# An antibody Fv against a charged helical face of an Agathobacter enzyme

How can a binder grip a surface whose few nonpolar side chains lie among both acids and bases? That was the problem posed by a helical site on the bifunctional adenosylcobinamide kinase/adenosylcobinamide-phosphate guanylyltransferase of Agathobacter. Nothing here was made or assayed; all structures and binding effects were computed.

Target sequence: MELYIGGFAQGKLEYVTNKYNCAKVYDGKSYKNLIQNVENKMITEKIVILDHFNDIIRNLFESELENAVCNAERLTEWLICSEEKYKYKLVIISDEIGCGIVPMEKLERGYRECCGRMLIKLADRADIVERIVCGLPQKIK

Starting Fv: VH: QVQLVQSGAEVKKPGSSVKVSCKASGYTILGSFLHWVRQAPGQGLEWIGYIVPVMGDTEYNQKFKDKATITADESTNTAYMELSSLRSEDTAVYYCARHRKNSIYWGQGTLVTVSS VL: DIQMTQSPSTLSASVGDRVTITCSASSSVDYLHWYQQKPGKAPKLLIYTATNLQSGVPARFSGSGSGTEFTLTISSLQPDDFATYYCHQFDYTDSTFGQGTKVEVK

Backbone model:
């Protein structure tokens, strides 16, 4: 599994799709389609890109705040295990949700903290971690 | 760090059942492939099956589909294997093992003896 | 099911010998591992994914091969290496061990 992170509009998807030009791309807002296709053995590509991983976390907070952290942890573990079991390469792209001024709204604070924790978990498990700044990679792992 | 601790040895009569536990520490079992393997006296290693708790997924060796039931309890971070309809041929050391990418850890083994 | 056949079943050797154990699969395998087991102990991982030496395992152990033919080599046998060795293939729908190779004192 590989992880690519960076700020908004840093050219992350373009960088990754140039590296893996035959990959299937899924957007985080449509992550359930990826799950469904994996479970139904419909993934024919060797490389699967999941863009906007942070949007998945936001969706979990917006749809069920009470269980959002638990659901995020379960989904993150599911993604890692599914790559190993079904033998495709998973490439995850996410915005870095920064350590700026802490939002007053409880949902936004929870979302930011959860994104950070899930990115730490993903980075620990990834073979490659790169940060994209202005379209240029910075190798972290 | 990562440690798998299994329940103690058991002596059972033919026709009974046994449930072996495997408690993990140093990691959560949620995203782990937890395998069960047996070794009869003087014999080689034989795979029974695995569980992946987060996927709700179990796989069994065909030989053990009607013999073994693998479960997990995430709240206690513990996996279980139940063997039914025990026969003398089920006498073996039973191991749990965690398999993840470049990391494989084994429990200490649990001797199950089936004798009349 | 993939059948895994080890050769030889038993090997007599002296300290300092080069030991070679082979594992043959009935069809191509993606992941092959090598384990060492001593009496009364759980198996210990030596080599994962055919060629990668596990952390803490002595450099005299090496693995090679791909597809259906795999080899474990001990370049200079040490007293601690008298044990039984297993190859192990893992496909996430099936898992198979070889029958074992016992390395014993000549």
């Amino acid at each position: 599994m590989e992880l690519y992170i960076g700020g908004f509009a840093q050219g992350k998807l373009e960088y990754v799709t140039n590296k893996y030009n035959c990959a299937k791309v899924y957007d985080g807002k449509s992550y359930k389609n990826l799950i469904q296709n994996v479970e139904n053995k419909m993934i024919t590509e060797k490389i699967v890109i999941l863009d906007h991983f942070n949007d998945i976390i936001r969706n979990l907070f917006e749809s069920e705040l009470e269980n959002a952290v638990c659901n995020a942890e379960r989904l993150t573990e599911w993604l890692i295990c599914s790559e190993e079991k079904y033998k495709y390469k998973l490439v995850i792209i996410s915005d870095e949700i920064g350590c700026g001024i802490v939002p007053m709204e409880k949902l936004e604070r929870g979302y930011r903290e959860c994104c950070g924790r899930m990115l730490i978990k993903l980075a620990d498990r990834a073979d490659i971690v790169e940060r994209i700044v202005c379209g240029l990679p910075q190798k972290i792992k | 760090q990562v440690q798998l601790v299994q329940s103690g040895a058991e002596v059972k009569k033919p026709g009974s059942s046994v449930k072996v536990s495997c408690k993990a520490s140093g990691y959560t079992i949620l995203g782990s492939f937890l395998h069960w393997v047996r070794q009869a006296p003087g014999q080689g290693l034989e795979w029974i099956g695995y569980i992946v708790p987060v996927m709700g997924d179990t796989e069994y060796n065909q030989k053990f589909k009607d013999k073994a039931t693998i479960t997990a309890d995430e709240s206690t971070n513990t996996a279980y294997m139940e063997l039914s309809s025990l026969r003398s041929e089920d006498t073996a050391v039973y191991y749990c093992a965690r398999h993840r990418k470049n990391s494989i850890y084994w429990g200490q083994g649990t001797l199950v003896t089936v004798s009349s | 099911d993939i059948q895994m056949t080890q050769s030889p079943s038993t090997l007599s050797a002296s300290v300092g010998d080069r030991v070679t154990i082979t594992c043959s699969a009935s069809s191509s395998v993606d992941y092959l591992h090598w384990y060492q087991q001593k009496p009364g102990k759980a198996p210990k991982l030596l080599i994962y994914t055919a060629t990668n030496l596990q952390s803490g395992v002595p450099a005299r152990f090496s693995g090679s091969g791909s597809g259906t033919e795999f080899t474990l080599t001990i370049s200079s046998l040490q007293p601690d290496d008298f044990a039984t060795y297993y190859c192990h293939q893992f496909d996430y729908t099936d898992s198979t061990f070889g029958q074992g190779t016992k390395v014993e004192v000549k």

Binder residues carry H: (heavy) or L: (light), and target residues have no prefix. Numbering runs sequentially along each chain.

In the starting model, the first baseline, H:Val52, H:Val54 and H:Met55 covered the patch around Trp78 and Cys81, with salt bridges nearby.

## CDR-H1 and the light-chain loops

The binder was altered by H:F33W, L:D30R and L:Y31K, and its predicted grip tightened. H:Trp33 lay against Lys85 alone, where phenylalanine had also reached Cys81 and Glu84. L:Arg30 traded aspartate's salt bridge with Lys87 for packing against it and a hydrogen bond to the Glu84 backbone. Neither residue at L:31 made a lasting contact. No single mutation could be credited, and all three entered the baseline.

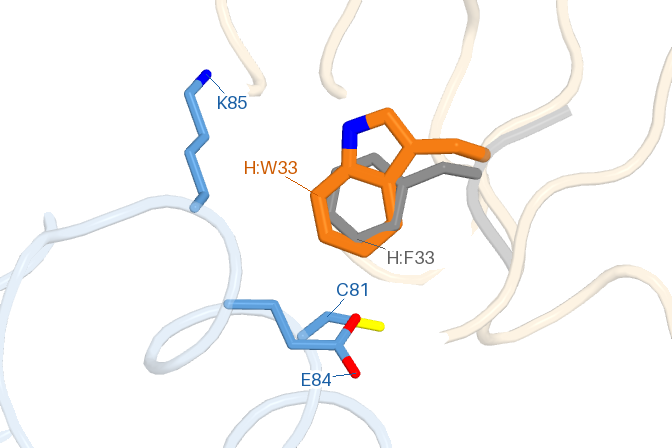
H:F33W beside Cys81, Glu84 and Lys85, with the old side chain gray, the new one orange and target residues blue. Here and below, any dashes link polar atoms that lie close in one sampled model; the text follows the consensus of the predictions, so the two can differ.

The H:L30K, H:G31D, L:Y92K mutant was assessed next, and its computed binding was far weaker than the baseline's. It could not be placed reliably. H:Leu30 had rested on Arg74, H:Gly31 had grazed Glu77 and Cys81, and L:Tyr92 had covered Glu84 and Lys85, so each new charge may have met a like one.

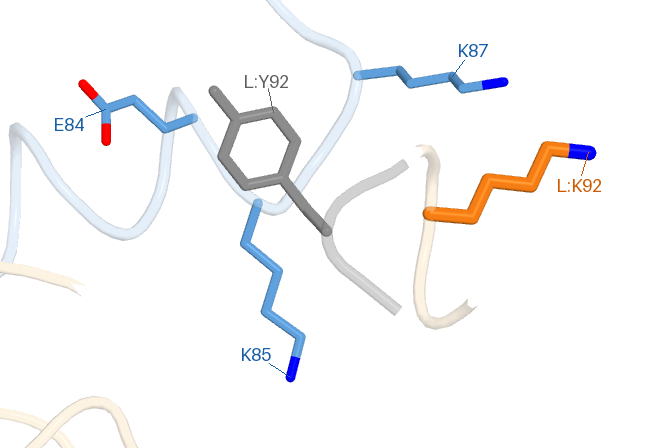
L:Y92K overlaid on the baseline pose, near Glu84, Lys85 and Lys87.

In the model, H:D57V with L:Y92L appeared to compromise binding severely. No dependable pose emerged. The mutations removed a carboxylate paired with Lys85 and a ring lying against Glu84 and Lys85, perhaps releasing that lysine from both chains at once.

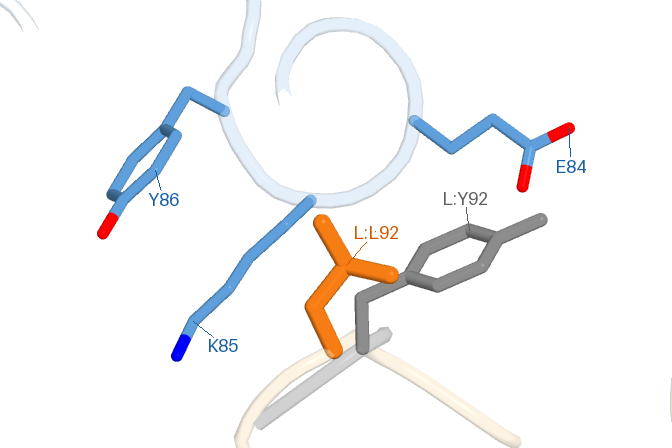
L:Y92L overlaid on the baseline pose, near Glu84, Lys85 and Tyr86.

## CDR-H3, CDR-L3 and their neighbors

In silico, H:K101L with L:Y92P raised affinity. H:Lys101 had bridged to Asp127 and hydrogen-bonded to the Arg125 backbone; leucine instead packed against Arg125, which H:Arg100 ceased to do. Proline shifted the L:92 contacts from Glu84 and Lys85 to Lys85 and Lys87, and L:Lys31 gained a salt bridge with Glu84. Removing the bulky ring may have let that pair form. This mutant became the baseline.

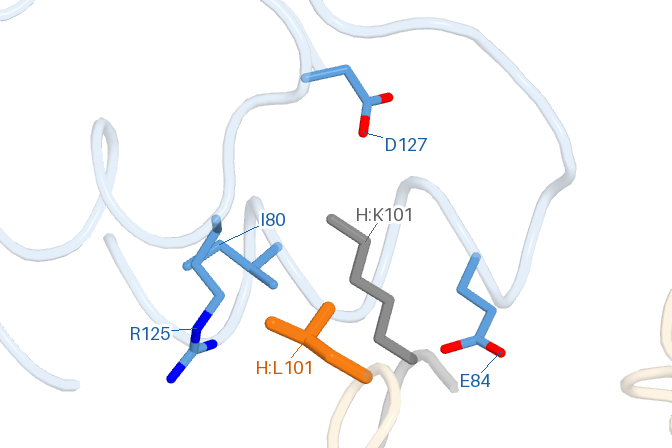
H:K101L with Ile80, Glu84, Arg125 and Asp127.

With the reversions H:W33F and L:P92Y, predicted binding stayed about level. Phenylalanine regained Cys81, and both L:Tyr92 and H:Leu101 reached Glu84. These gains may have offset the losses, which included the L:Lys31 salt bridge and the contacts of H:Tyr50 and H:Met55 with Lys85. The baseline was kept.

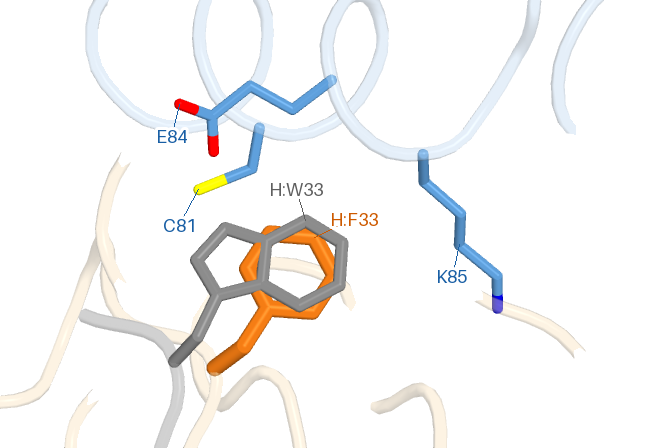
H:W33F with Cys81, Glu84 and Lys85.

Applied together, H:G31Y, H:W33L and L:P92Y were predicted to be highly detrimental. With no trustworthy pose, only the old contacts offered clues. Tyrosine may have been too large for glycine's place beside Glu77 and Cys81, while leucine offered Glu84 and Lys85 less surface than tryptophan had.

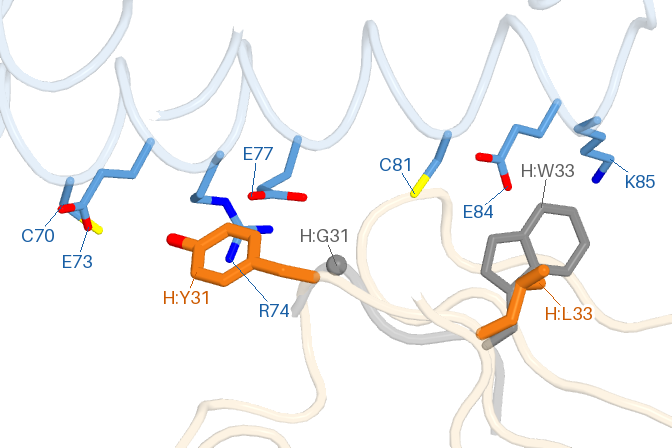
H:G31Y and H:W33L with target residues including Glu77, Cys81, Glu84 and Lys85.

The baseline was altered by H:G31L, H:L101Q and L:P92R, and its modelled grip loosened greatly. The binding geometry was unresolved. Crowding at H:31 was again plausible, as was repulsion where arginine replaced a proline lying against Lys85 and Lys87. The leucine that had met Arg125 was also gone.

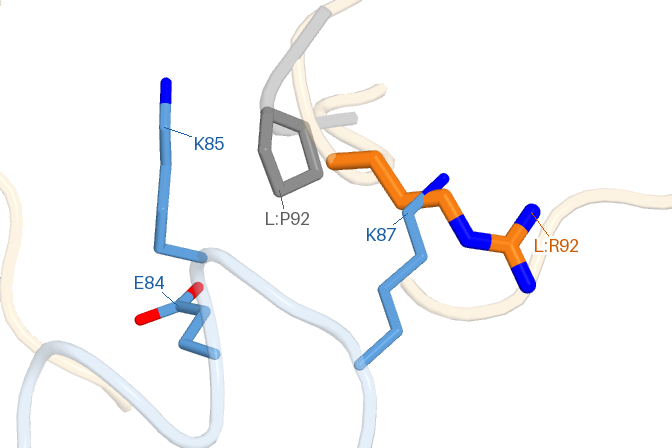
L:P92R overlaid on the baseline pose, near Glu84, Lys85 and Lys87.

For the H:Y50R, H:L101F mutant, computed binding was far weaker than the baseline's. No credible complex was found. H:Tyr50 had hydrogen-bonded to Lys85, so arginine probably brought two positive charges together, and phenylalanine may have fitted against Arg125 less easily than leucine.

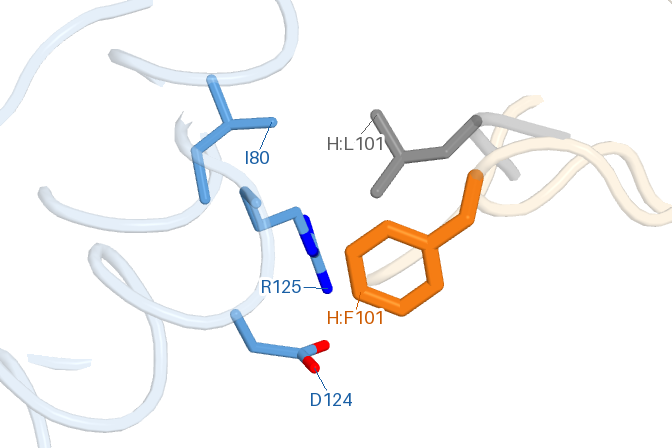
H:L101F overlaid on the baseline pose, near Ile80, Asp124 and Arg125.

## The Arg125 and Lys87 edges

By the calculation, H:E59D, H:L101N and L:R30W appeared to boost binding. H:Asn101 replaced leucine's packing with a hydrogen bond to Arg125, and H:Arg100 settled against that residue again. L:Trp30 covered both Glu84 and Lys87, where arginine had met only Lys87; a broad neutral ring can lie along such side chains without charge repulsion. These gains apparently outweighed losses at Lys85, where the shorter H:Asp59 gave up glutamate's salt bridge and H:Tyr50 lost its hydrogen bond. All three mutations were carried forward.

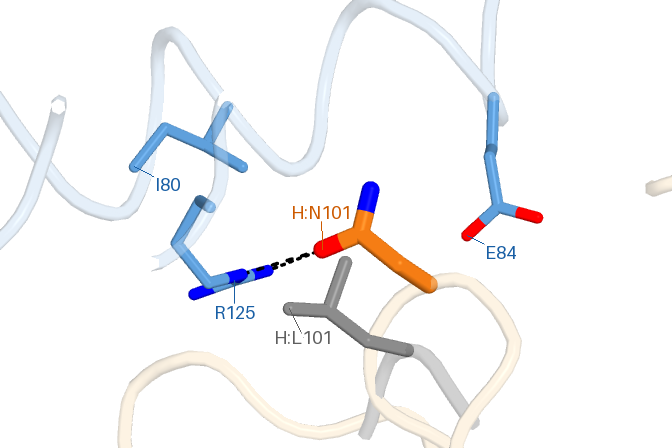
H:L101N with Ile80, Glu84 and Arg125.

In silico, H:D57V, H:R100Y and L:W30Y left affinity about unchanged. Valine lost the salt bridge to Lys85. H:Tyr100 lost the one to Glu77, but stayed against Arg125 without arginine's like charge. L:Tyr30 kept tryptophan's contacts, H:Tyr50 regained its hydrogen bond, and L:Lys31 and L:Phe90 packed against Glu84. H:Asp57 was therefore replaceable in this setting, although the baseline stood.

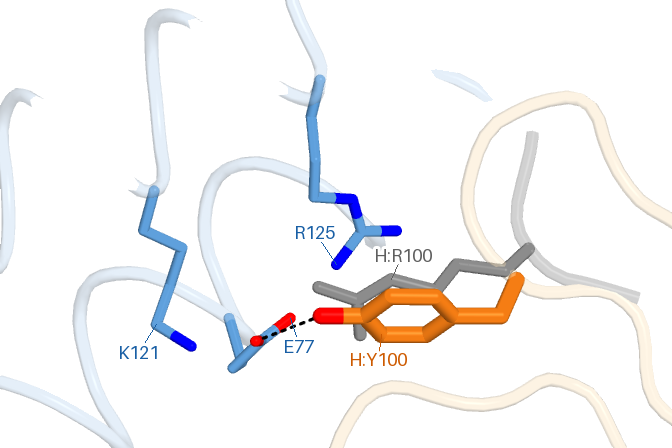
H:R100Y with Glu77, Lys121 and Arg125.

## The helix around Glu77 and Cys81

With H:G31E, H:V54K and H:R100W, predicted binding fell sharply. The mutant had no reliable placement. H:Val54 had nestled among Arg74, Glu77, Trp78 and Cys81, where lysine would probably bury a charge. Glu77 also lost its partner H:Arg100 and may have faced a new acid at H:31.

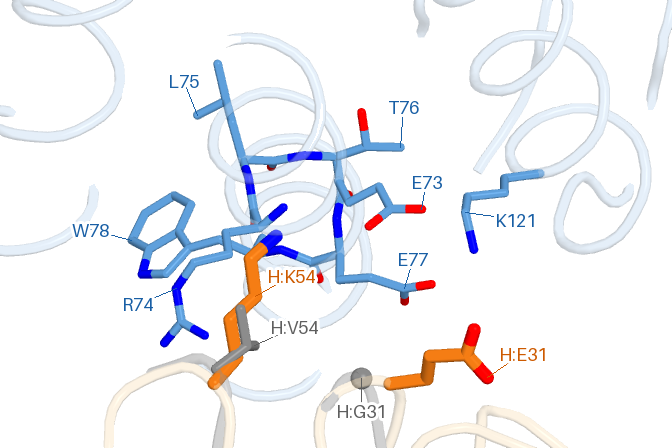
H:V54K and H:G31E overlaid on the baseline pose, near Arg74, Glu77 and Trp78.

The pairing of H:G31L and H:N101P was predicted to be very damaging. Leucine packed against Glu77, which glycine had only brushed, while proline lost the hydrogen bond to Arg125 and scarcely reached Glu84. H:Arg98 came close to the like-charged Arg125. Proline may have distorted CDR-H3, and added packing by H:Trp33 and L:Phe90 did not compensate.

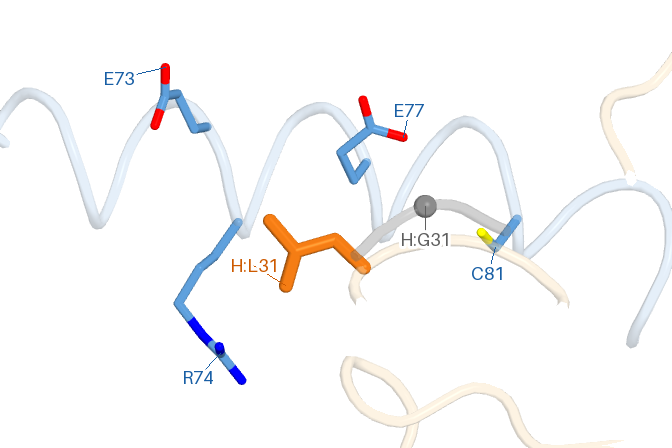
H:G31L with Glu73, Arg74, Glu77 and Cys81.

## CDR-H3 between Glu84 and Arg125

The binder was altered by H:R100K, H:N101D and L:F90Y, and its predicted grip loosened. Lysine preserved arginine's contacts. H:Asp101 formed a salt bridge with Arg125 but sat near Glu84, a repulsion that may have cancelled the benefit. Glu84 also lost its faint contact with L:90 and exchanged a hydrogen bond from H:His99 for one from H:Trp33.

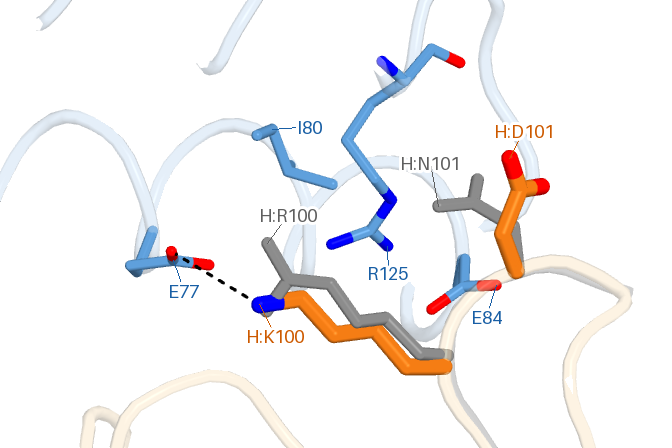
H:R100K and H:N101D with Glu77, Ile80, Glu84 and Arg125.

The H:N101K, L:K31Y, L:P92Y mutant restored three starting residues, and its computed binding was weaker than the baseline's. H:Lys101 left Arg125 for a salt bridge with Asp127, and L:Tyr92 met Glu84 instead of Lys85 and Lys87. The salt bridges from L:31 to Glu84 and from H:Arg100 to Glu77 both disappeared, which plausibly contributed to the decline.

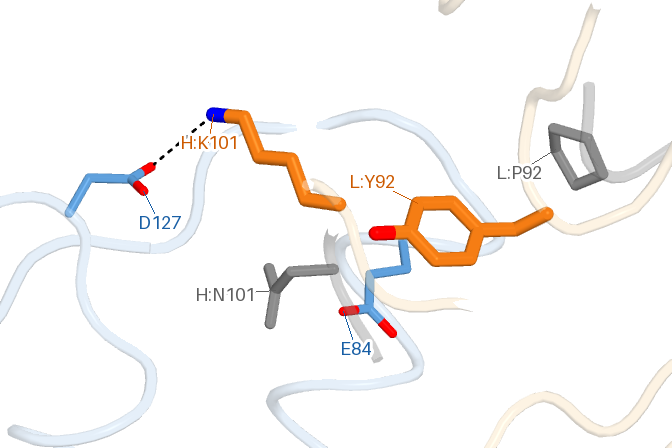
L:P92Y and H:N101K near Glu84 and Asp127, with the baseline overlaid on the mutant's pose.

In the model, H:Y50D, H:R100H and H:N101R appeared to compromise binding badly. Histidine stayed against Arg125 but lost the Glu77 salt bridge. H:Arg101 hydrogen-bonded to the Asp124 backbone while bringing its charge near Arg125 and Lys141. Those costs presumably exceeded the value of new salt bridges from H:Asp50 and H:Asp59 to Lys85.

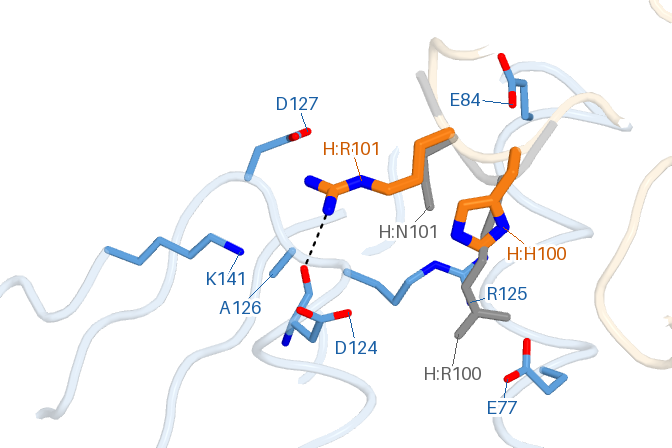
H:N101R and H:R100H with target residues including Glu77, Asp124, Arg125 and Lys141.

## The whole interface

The best design carried H:F33W, H:E59D, H:K101N, L:D30W, L:Y31K and L:Y92P relative to the start. It was predicted to bind far better, with a confidently modelled interface.

Final Fv: VH: QVQLVQSGAEVKKPGSSVKVSCKASGYTILGSWLHWVRQAPGQGLEWIGYIVPVMGDTDYNQKFKDKATITADESTNTAYMELSSLRSEDTAVYYCARHRNNSIYWGQGTLVTVSS VL: DIQMTQSPSTLSASVGDRVTITCSASSSVWKLHWYQQKPGKAPKLLIYTATNLQSGVPARFSGSGSGTEFTLTISSLQPDDFATYYCHQFDPTDSTFGQGTKVEVK

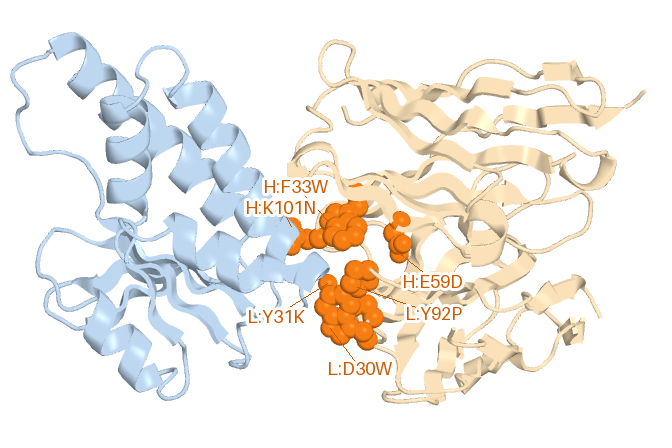
The final complex, with the target pale blue, the binder pale orange and side chains that differ from the start as orange spheres.

The predictions favored keeping a nonpolar center, with H:Val52, H:Val54 and H:Met55 over the Trp78 and Cys81 patch and H:Leu30 against Arg74. Around it they favored aromatic rings at H:33 and L:30 along Glu84 and the neighboring lysines, and a small neutral hydrogen-bonding residue at H:101 facing Arg125. Proline suited L:92, although tyrosine did about as well alongside H:Phe33. Salt bridges completed the site: L:Lys31 to Glu84, L:Asp91 to Lys87, H:Glu74 to Arg74, H:Asp57 to Lys85 and H:Arg100 to Glu77, the last two dispensable in one combination.

The predictions disfavored replacing H:Gly31, since every mutant that did so fared far worse. They also argued against positive charge at H:30, H:50, H:54 or L:92, and against either charge at H:101. Because mutations always came in groups, these preferences remained inferences, but together they suggested that a new salt bridge on this surface was worth little when it brought a like charge close.